User: Which surface does this nanobody cover on its target, a STAS/SEC14 domain-containing protein from Bacteriovoracales?

Target: MFEVKESSANYLDVKVTGKVDKAEYRKILTELEDKLKFTDEVDLLVDMSDLDKMTFGAMWEDLKFDVKNFRVIRKFAIIGNEDDRGVLATISEPFVTDEARFFPISKVESARSWIK

Starting nanobody: QVQLQESGGGLVQAGGSLTLSCAVSGLTSSDVILGWFRQAPGKEREFVAAITLRGGSTYYTDSVKGRFTISRDNAKNTVFLQMNSLKPEDTAVYYCAAFEFKIDDETGRIRGYEYWGQGTQVTVSS

The predicted pose of the binder on its target:
Amino acid sequence: MFEVKESSANYLDVKVTGKVDKAEYRKILTELEDKLKFTDEVDLLVDMSDLDKMTFGAMWEDLKFDVKNFRVIRKFAIIGNEDDRGVLATISEPFVTDEARFFPISKVESARSWIK
Amino acid sequence: QVQLQESGGGLVQAGGSLTLSCAVSGLTSSDVILGWFRQAPGKEREFVAAITLRGGSTYYTDSVKGRFTISRDNAKNTVFLQMNSLKPEDTAVYYCAAFEFKIDDETGRIRGYEYWGQGTQVTVSS
């Protein structure tokens, strides 16, 4: 499930909880596409700290087509559990034009300070 | 200088089993995902299974769940794919891959590196 925490002209802040399927992250991509009608790049923060399960395979396969042509994220902040850093890093890297960063849950304020 | 070497492929009858091995060397980070991918004739390469070095979490594509098991041996830097109940549609070249991330402890900055083996053929006859 995706929950939009903040949305502005060039910034999107979302929280992901539970299991994520293709239809759900497609909604986030649609919101990004809508912003890109009025700005060249978007800053994105995704909080994945309450993500119950996410299969690397499902994300890798689905994101291959959606992500290759979607390099419009200027700064990408990922908040998540330390044990999942590698998986979370894999998801974010194809999107960015400037920089992606990982933040543990204890550093969520650092993530917001960096990206805003 | 990261090197990946697969072994263990071959010909097997449907219902049979095979174990693939991947010897991994040269990794300098613990933020690594090791995985198996496969490519059947005329199809795109697809994800099969992955294991994280940090935490040991495992991931599988739906078509292999309950039949394939990914594991690793920390002492020998070897990744295994145990394939049971093989079907003709499992016929493919199987590739070992490593996705290495260097994440800065102060800033969180992510740098990613991707490494692939040469592949090993698995053929499942009916």
């Amino acid at each position: 499930m995706f929950e939009v925490k903040e949305s502005s002209a060039n910034y999107l802040d979302v929280k992901v909880t539970g299991k994520v399927d293709k239809a759900e992250y497609r909604k986030i991509l649609t919101e990004l596409e809508d912003k890109l009608k009025f700005t060249d790049e978007v800053d994105l923060l995704v909080d994945m700290s309450d993500l119950d399960k996410m299969t690397f395979g499902a994300m890798w396969e689905d994101l291959k087509f959606d992500v290759k042509n979607f390099r419009v994220i200027r700064k990408f902040a990922i908040i998540g559990n330390e044990d999942d850093r590698g998986v979370l890093a894999t998801i974010s890297e194809p999107f960015v034009t400037d920089e992606a960063r990982f933040f543990p849950i204890s550093k969520v304020e650092s993530a917001r300070s960096w990206i805003k | 200088q990261v090197q990946l070497q697969e072994s263990g492929g071959g010909l097997v009858q449907a219902g049979g089993s095979l174990t693939l091995s991947c010897a991994v060397s040269g990794l300098t980070s613990s933020d690594v995902i090791l995985g198996w991918f496969r490519q059947a004739p005329g199809k795109e390469r697809e994800f099969v299974a992955a294991i994280t070095l940090r935490g040991g979490s495992t991931y599988y594509t739906d078509s292999v769940k309950g039949r394939f098991t990914i594991s690793r041996d920390n002492a020998k830097n070897t990744v295994f794919l145990q394939m049971n109940s093989l079907k003709p549609e499992d016929t493919a070249v199987y590739y070992c891959a490593a996705f290495e991330f260097k994440i800065d402890d102060e800033t969180g900055r992510i740098r990613g590196y991707e490494y692939w083996g040469q592949g090993t053929q698995v053929t499942v006859s009916s």

Expert: It covers two helical stretches and a neighbouring strand. With both chains numbered sequentially, without an antibody scheme, the target's F56, G57 and W60 meet the binder's framework around F47. The target helix beginning at R85 faces all three CDR loops, and CDR3 also runs along target strand residues E99 to F102. Every structure and binding effect here is computed, not measured.

User: What happens with T52Y/S57G in the binder's CDR2?

Expert: This variant is predicted to boost binding and becomes the working design. T52 only grazes target D83 and V87, whereas Y52 lies against D84, G86 and V87 and hydrogen-bonds to the G86 backbone. Position 57 gives up a faint contact with target D84. Binder R54 and R109 also gain salt bridges to target E82 and E99, respectively. The tyrosine plausibly helps by covering backbone that a target glycine leaves exposed, though the two mutations are not separated.

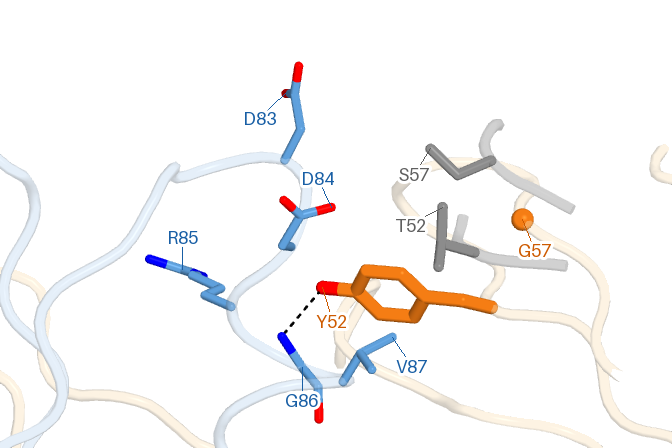
T52Y/S57G beside target residues D83 to V87, with old side chains gray, new ones orange and the target's residues blue. These views use one predicted model apiece and draw its polar contacts as dashes; the text goes by what most predictions agree on, which may be fewer bonds.

User: And F101I, in CDR3?

Expert: Binding is predicted to stay about the same, so F101 remains. Isoleucine keeps the packing on target A89 and T90 but not E93. Elsewhere, new contacts with target T90 and F102 come with the loss of one on W60 and a salt bridge to R85. A smaller hydrophobic side chain appears sufficient here.

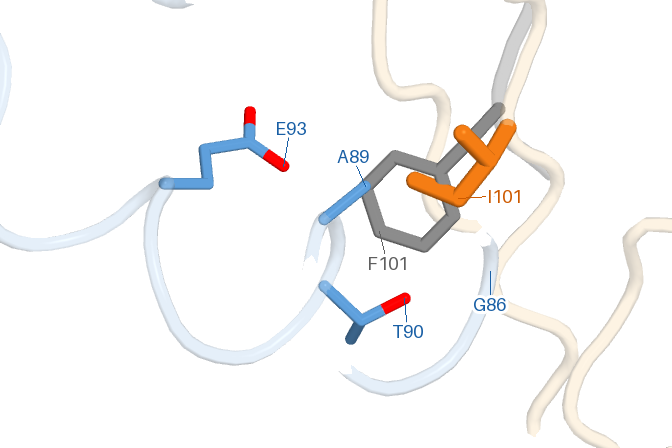
F101I with target G86, A89, T90 and E93.

User: What about Y52F/D105Y/I110L?

Expert: It is expected to hurt badly, and no reliable bound structure emerges. Phenylalanine lacks the hydroxyl for Y52's hydrogen bond, and tyrosine cannot reproduce D105's salt bridge to target R85. Leucine reshapes position 110, where isoleucine nestles against target A89, A100, R101 and F102. Any of these could contribute.

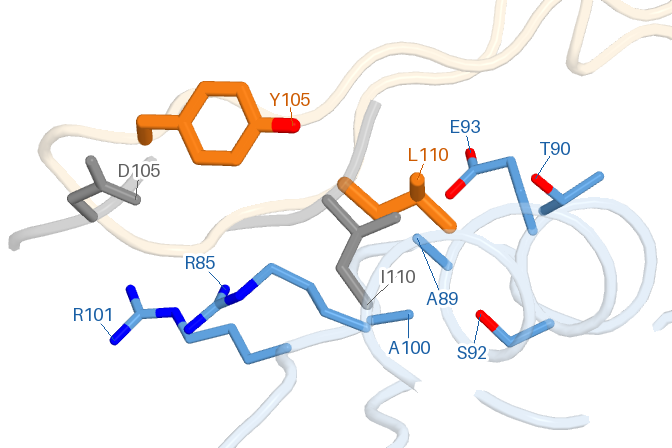
I110L and D105Y near target R85, A89, A100 and R101.

User: How does D31N/E106D fare?

Expert: Affinity is expected to fall sharply, with the binder's placement left uncertain. In the working design, CDR1's D31 forms a salt bridge with target R85, while E106 only brushes target K107. Asparagine keeps the size of D31 but removes its charge, making the salt bridge the likelier loss, although the shorter acid at 106 may also matter.

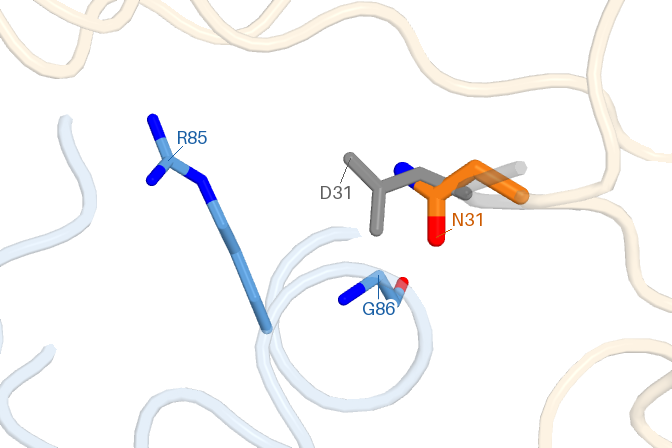
D31N beside target R85 and G86.

User: What does E106R/I110L do?

Expert: It is predicted to diminish binding, and the model cannot settle on a pose. Arginine brings a positive charge near target K107, while leucine moves the branch point of the side chain resting on target A89 and F102. Either repulsion or poorer fit could be responsible.

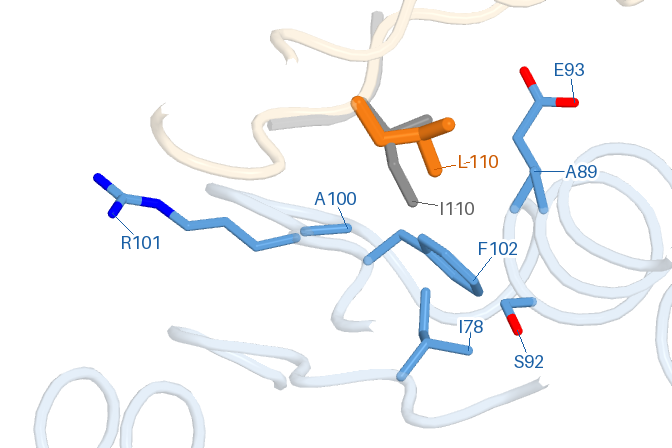
I110L among target I78, A89, A100, R101 and F102.

User: And F101N/T107D/I110Q?

Expert: A large reduction in affinity is expected, with no trustworthy complex. Binder F101 and I110 both pack on target A89, and the amides replace that hydrophobic cover with groups that need hydrogen-bond partners. This may cost more than changing T107, which hardly reaches target R101 and F103.

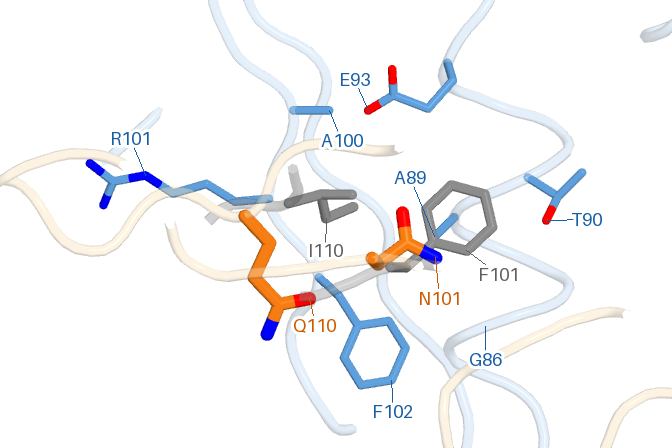
I110Q and F101N laid onto the earlier design's pose, with target A89, T90, A100 and F102.

User: What is the prediction for F99I/G112T?

Expert: The pair is expected to hurt. Binder F99 rests on target W60, but I99 finds no stable contact. T112 does pack on target E93, which glycine only skims. However, binder F37 also leaves W60, R54 loses its salt bridge to target E82, and D31 loses its packing on target R85. The added contact apparently cannot offset these losses.

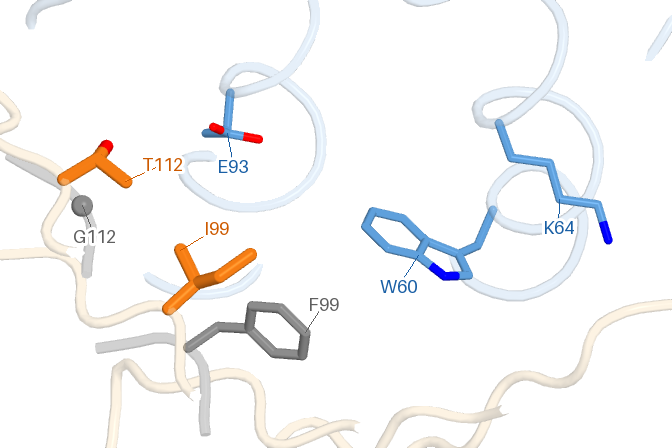
F99I/G112T with target W60, K64 and E93.

User: How about Y52H/G108F?

Expert: Binding is predicted to diminish greatly, and the binder has no dependable placement. Histidine is shorter than tyrosine and may miss the hydrogen bond to target G86. Binder G108 pairs backbone to backbone with target F102, an arrangement that a bulky ring could crowd or bend out of shape.

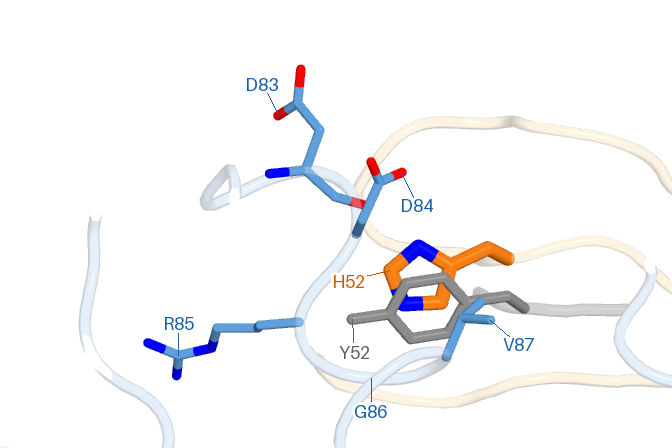
Y52H against target residues D83 to V87.

User: What follows from D31F/Y52I/F99L?

Expert: These are expected to hurt severely, leaving the bound geometry unresolved. They remove the charge that pairs with target R85, the hydrogen bond to target G86 and the ring that meets target W60. Hydrophobic side chains alone seem a poor substitute for those specific interactions.

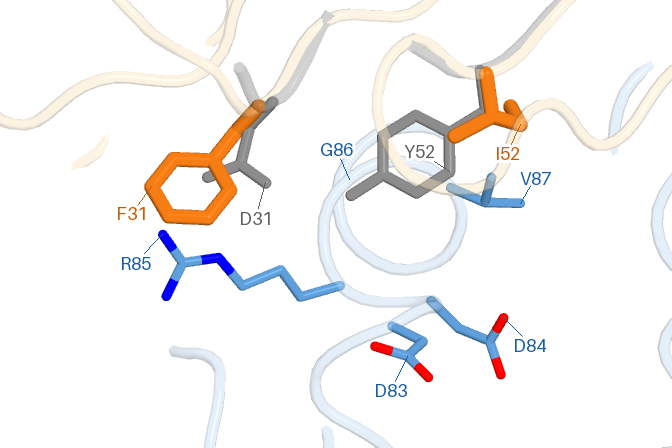
Y52I and D31F laid onto the earlier design's pose, beside target residues D83 to V87.

User: And Y52W/R54K/F101Y?

Expert: This combination is expected to reduce affinity, and it yields no convincing pose. Each mutation keeps the chemical class but alters the geometry. Tryptophan is bulkier over target G86, lysine offers fewer hydrogen bonds than arginine to target E82, and tyrosine adds a hydroxyl near target A89, T90 and E93. Their shares cannot be told apart.

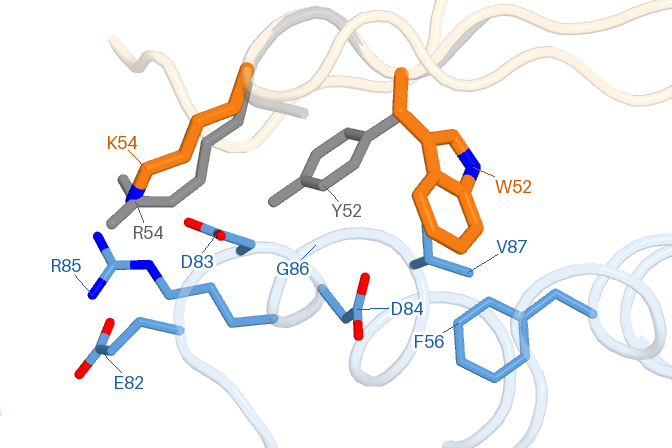
Y52W and R54K laid onto the earlier design's pose, with target F56 and E82 to V87.

User: What does G55N do in CDR2?

Expert: It is expected to enhance affinity and joins the working design. Glycine makes only slight contact with target D83, while asparagine hydrogen-bonds to the D83 backbone and to D84. As the sole mutation, it earns the credit, probably because a neutral amide can donate hydrogen bonds to this acidic loop.

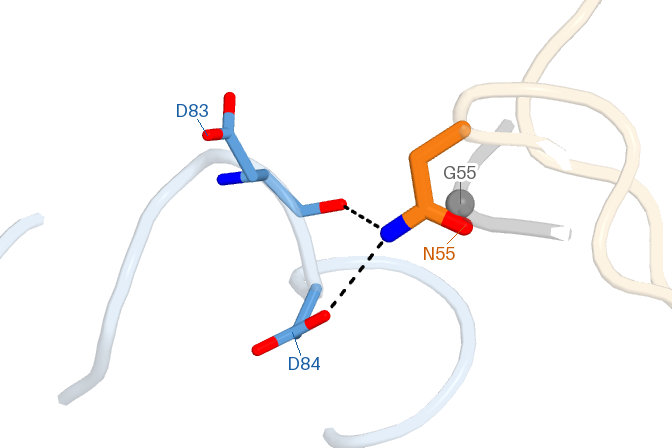
G55N beside target D83 and D84.

User: What if that position changes again, with N55S?

Expert: Serine is predicted to diminish binding, so N55 stays. Both hydrogen bonds disappear, leaving a glancing contact with target D83, although binder D105 gains a backbone hydrogen bond to target K107. Together with the glycine result, this suggests that the position needs asparagine's reach as well as polarity.

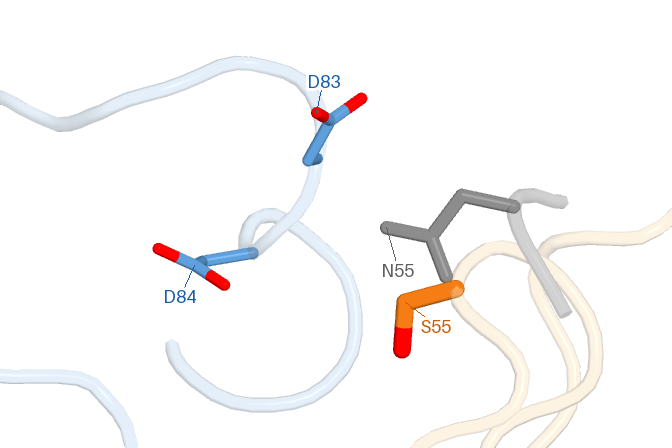
N55S with target D83 and D84.

User: How does F101I/K102Y/G112D compare?

Expert: It is predicted to boost binding, and all three mutations are carried forward. I101 keeps target G86 and T90 but releases A89 and E93, while D112 now packs on E93. Binder position 102 has no lasting target contact as either lysine or tyrosine. The surrounding interface shifts too: binder F99 moves from target W60 to K64, A50 gains contact with W60 as F37 loses it, and E46 no longer sits near the like charge of target E61.

F101I alone makes little predicted difference in the earlier background, so the other mutations or the combination may matter. An acid beside target E93 is not obviously favorable, and the contacts do not fully explain the gain.

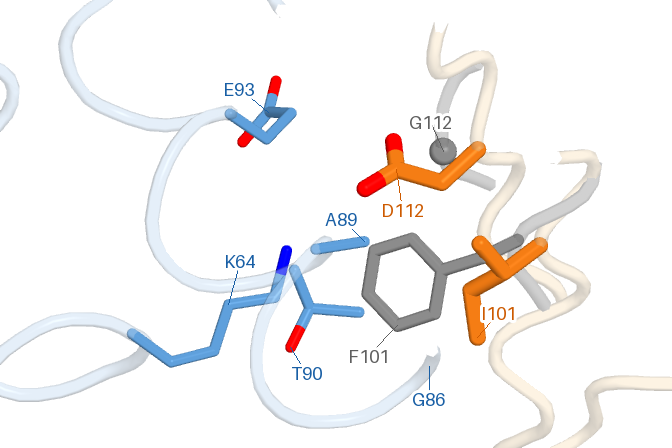
F101I and G112D with target K64, G86, A89, T90 and E93.

User: What about Y52F/I110K?

Expert: The variant is expected to hurt greatly, and its docking is unreliable. Position 52 loses the hydroxyl that can bond to target G86. Lysine puts a charge where I110 packs on target A89 and F102, close to positively charged R101, which is probably costly.

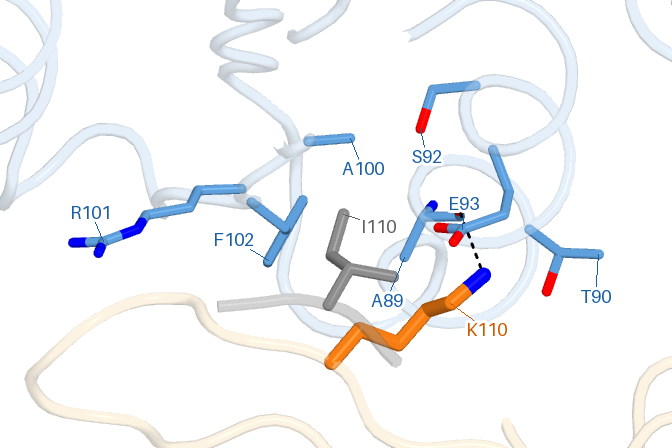
I110K near target A89, A100, R101 and F102.

User: And Y52K/I103R?

Expert: A steep drop in affinity is expected, without a credible bound structure. Lysine lacks the flat ring that Y52 lays over target G86 and V87. Binder I103 packs on target R85 and F102, so arginine there could repel R85 while disrupting hydrophobic contact.

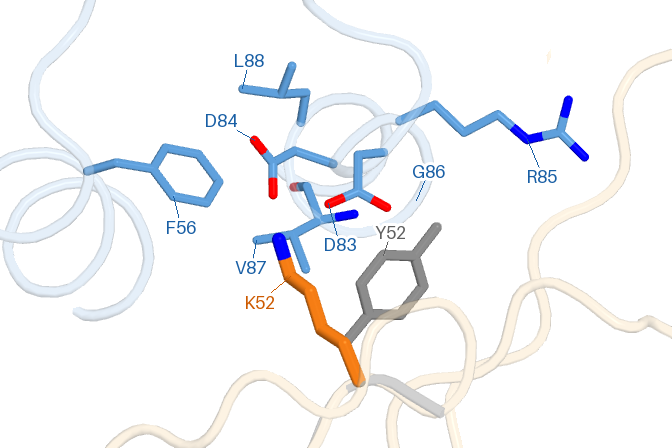
Y52K laid onto the earlier design's pose, with target F56 and D83 to L88.

User: What happens with R54F/F99Q/R109L?

Expert: It is predicted to diminish binding substantially. F54 only skims target D83, losing arginine's salt bridge and backbone hydrogen bond to E82. L109 still packs on target E99 but cannot pair with its charge. Q99 leaves target K64 and F65 for T90, and binder F37 also loses F65. Binder D105 regains a salt bridge to target R85, which seemingly falls well short of replacing the lost charge pairs and aromatic packing.

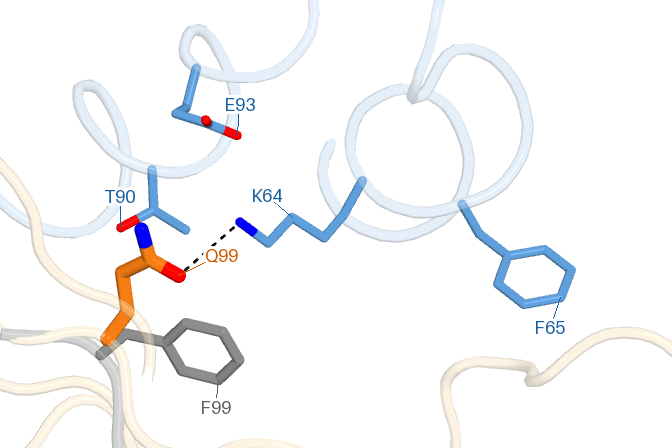
F99Q with target K64, F65, T90 and E93.

User: How does G108P/E114P fare?

Expert: The prolines are expected to reduce affinity markedly, and no well-defined complex is predicted. Proline restricts the backbone and has no amide hydrogen, so it could break the pairing of binder position 108 with target F102. At 114, it also removes the acid that forms a salt bridge with target K64.

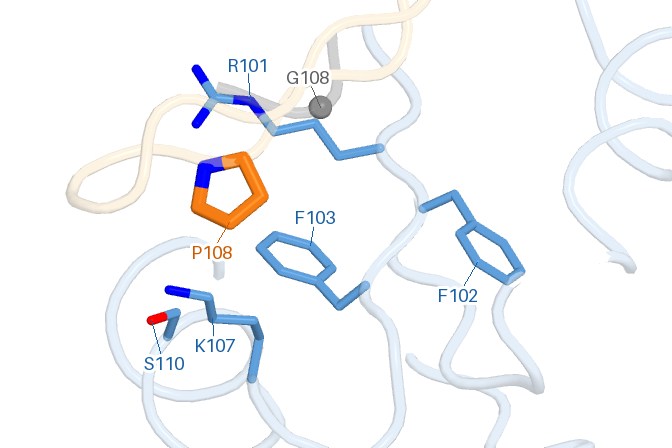
G108P beside target R101, F102, F103 and K107.

User: What does I110D do?

Expert: On its own, it is predicted to diminish binding drastically, leaving the pose in doubt. I110 packs on target A89, A100, R101 and F102 while its backbone hydrogen-bonds to A100. Aspartate would lose that hydrophobic fit and shield a charge from water, a cost that nearby R101 apparently cannot repay.

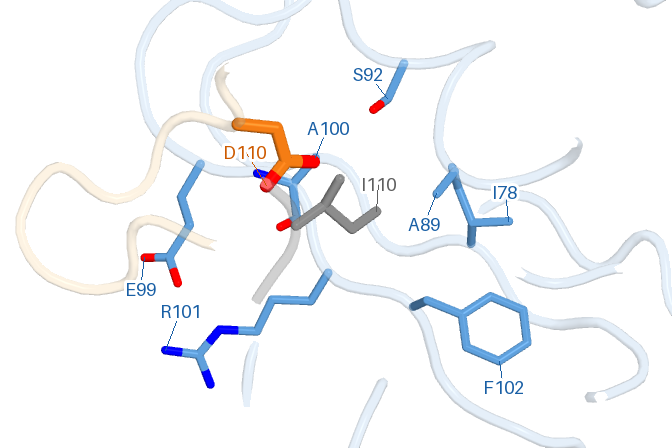
I110D laid onto the earlier design's pose, with target I78, A89, A100, R101 and F102.

User: Which design comes out best overall?

Expert: The one carrying T52Y/G55N/S57G/F101I/K102Y/G112D. It is predicted to bind far better than the starting nanobody, and its interface is modelled with confidence.

Final nanobody: QVQLQESGGGLVQAGGSLTLSCAVSGLTSSDVILGWFRQAPGKEREFVAAIYLRNGGTYYTDSVKGRFTISRDNAKNTVFLQMNSLKPEDTAVYYCAAFEIYIDDETGRIRDYEYWGQGTQVTVSS

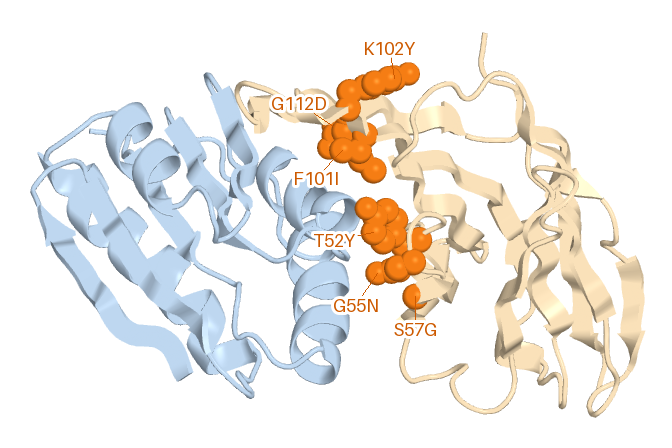
The whole final complex, with the target pale blue, the binder pale orange and side chains that differ from the start as orange spheres.

User: So what does this target want from a binder?

Expert: The predictions favor a CDR2 fitted to the target's acidic loop and the helix after it: tyrosine at binder position 52 over target G86 and V87, asparagine at 55 bonding to D83 and D84, and arginine at 54 paired with E82. In CDR3, they favor isoleucine at 110 against target A89 and F102, with glycine at 108 allowing backbone pairing along the strand. Position 101 accepts phenylalanine or isoleucine, and 103 offers hydrophobic contact. Binder aromatics F37, F47, Y59 and F99 cover the target helix bearing W60 and F65, while binder D31, R109 and E114 complement target R85, E99 and K64, respectively.

The predictions argue against a charge at 110, shrinking 55, replacing Y52 or F99, removing those salt bridges, and putting bulk or proline at 108. Single mutations support the preferences at 55 and 110 and the tolerance at 101; the rest is inferred from contacts and from mutations made together.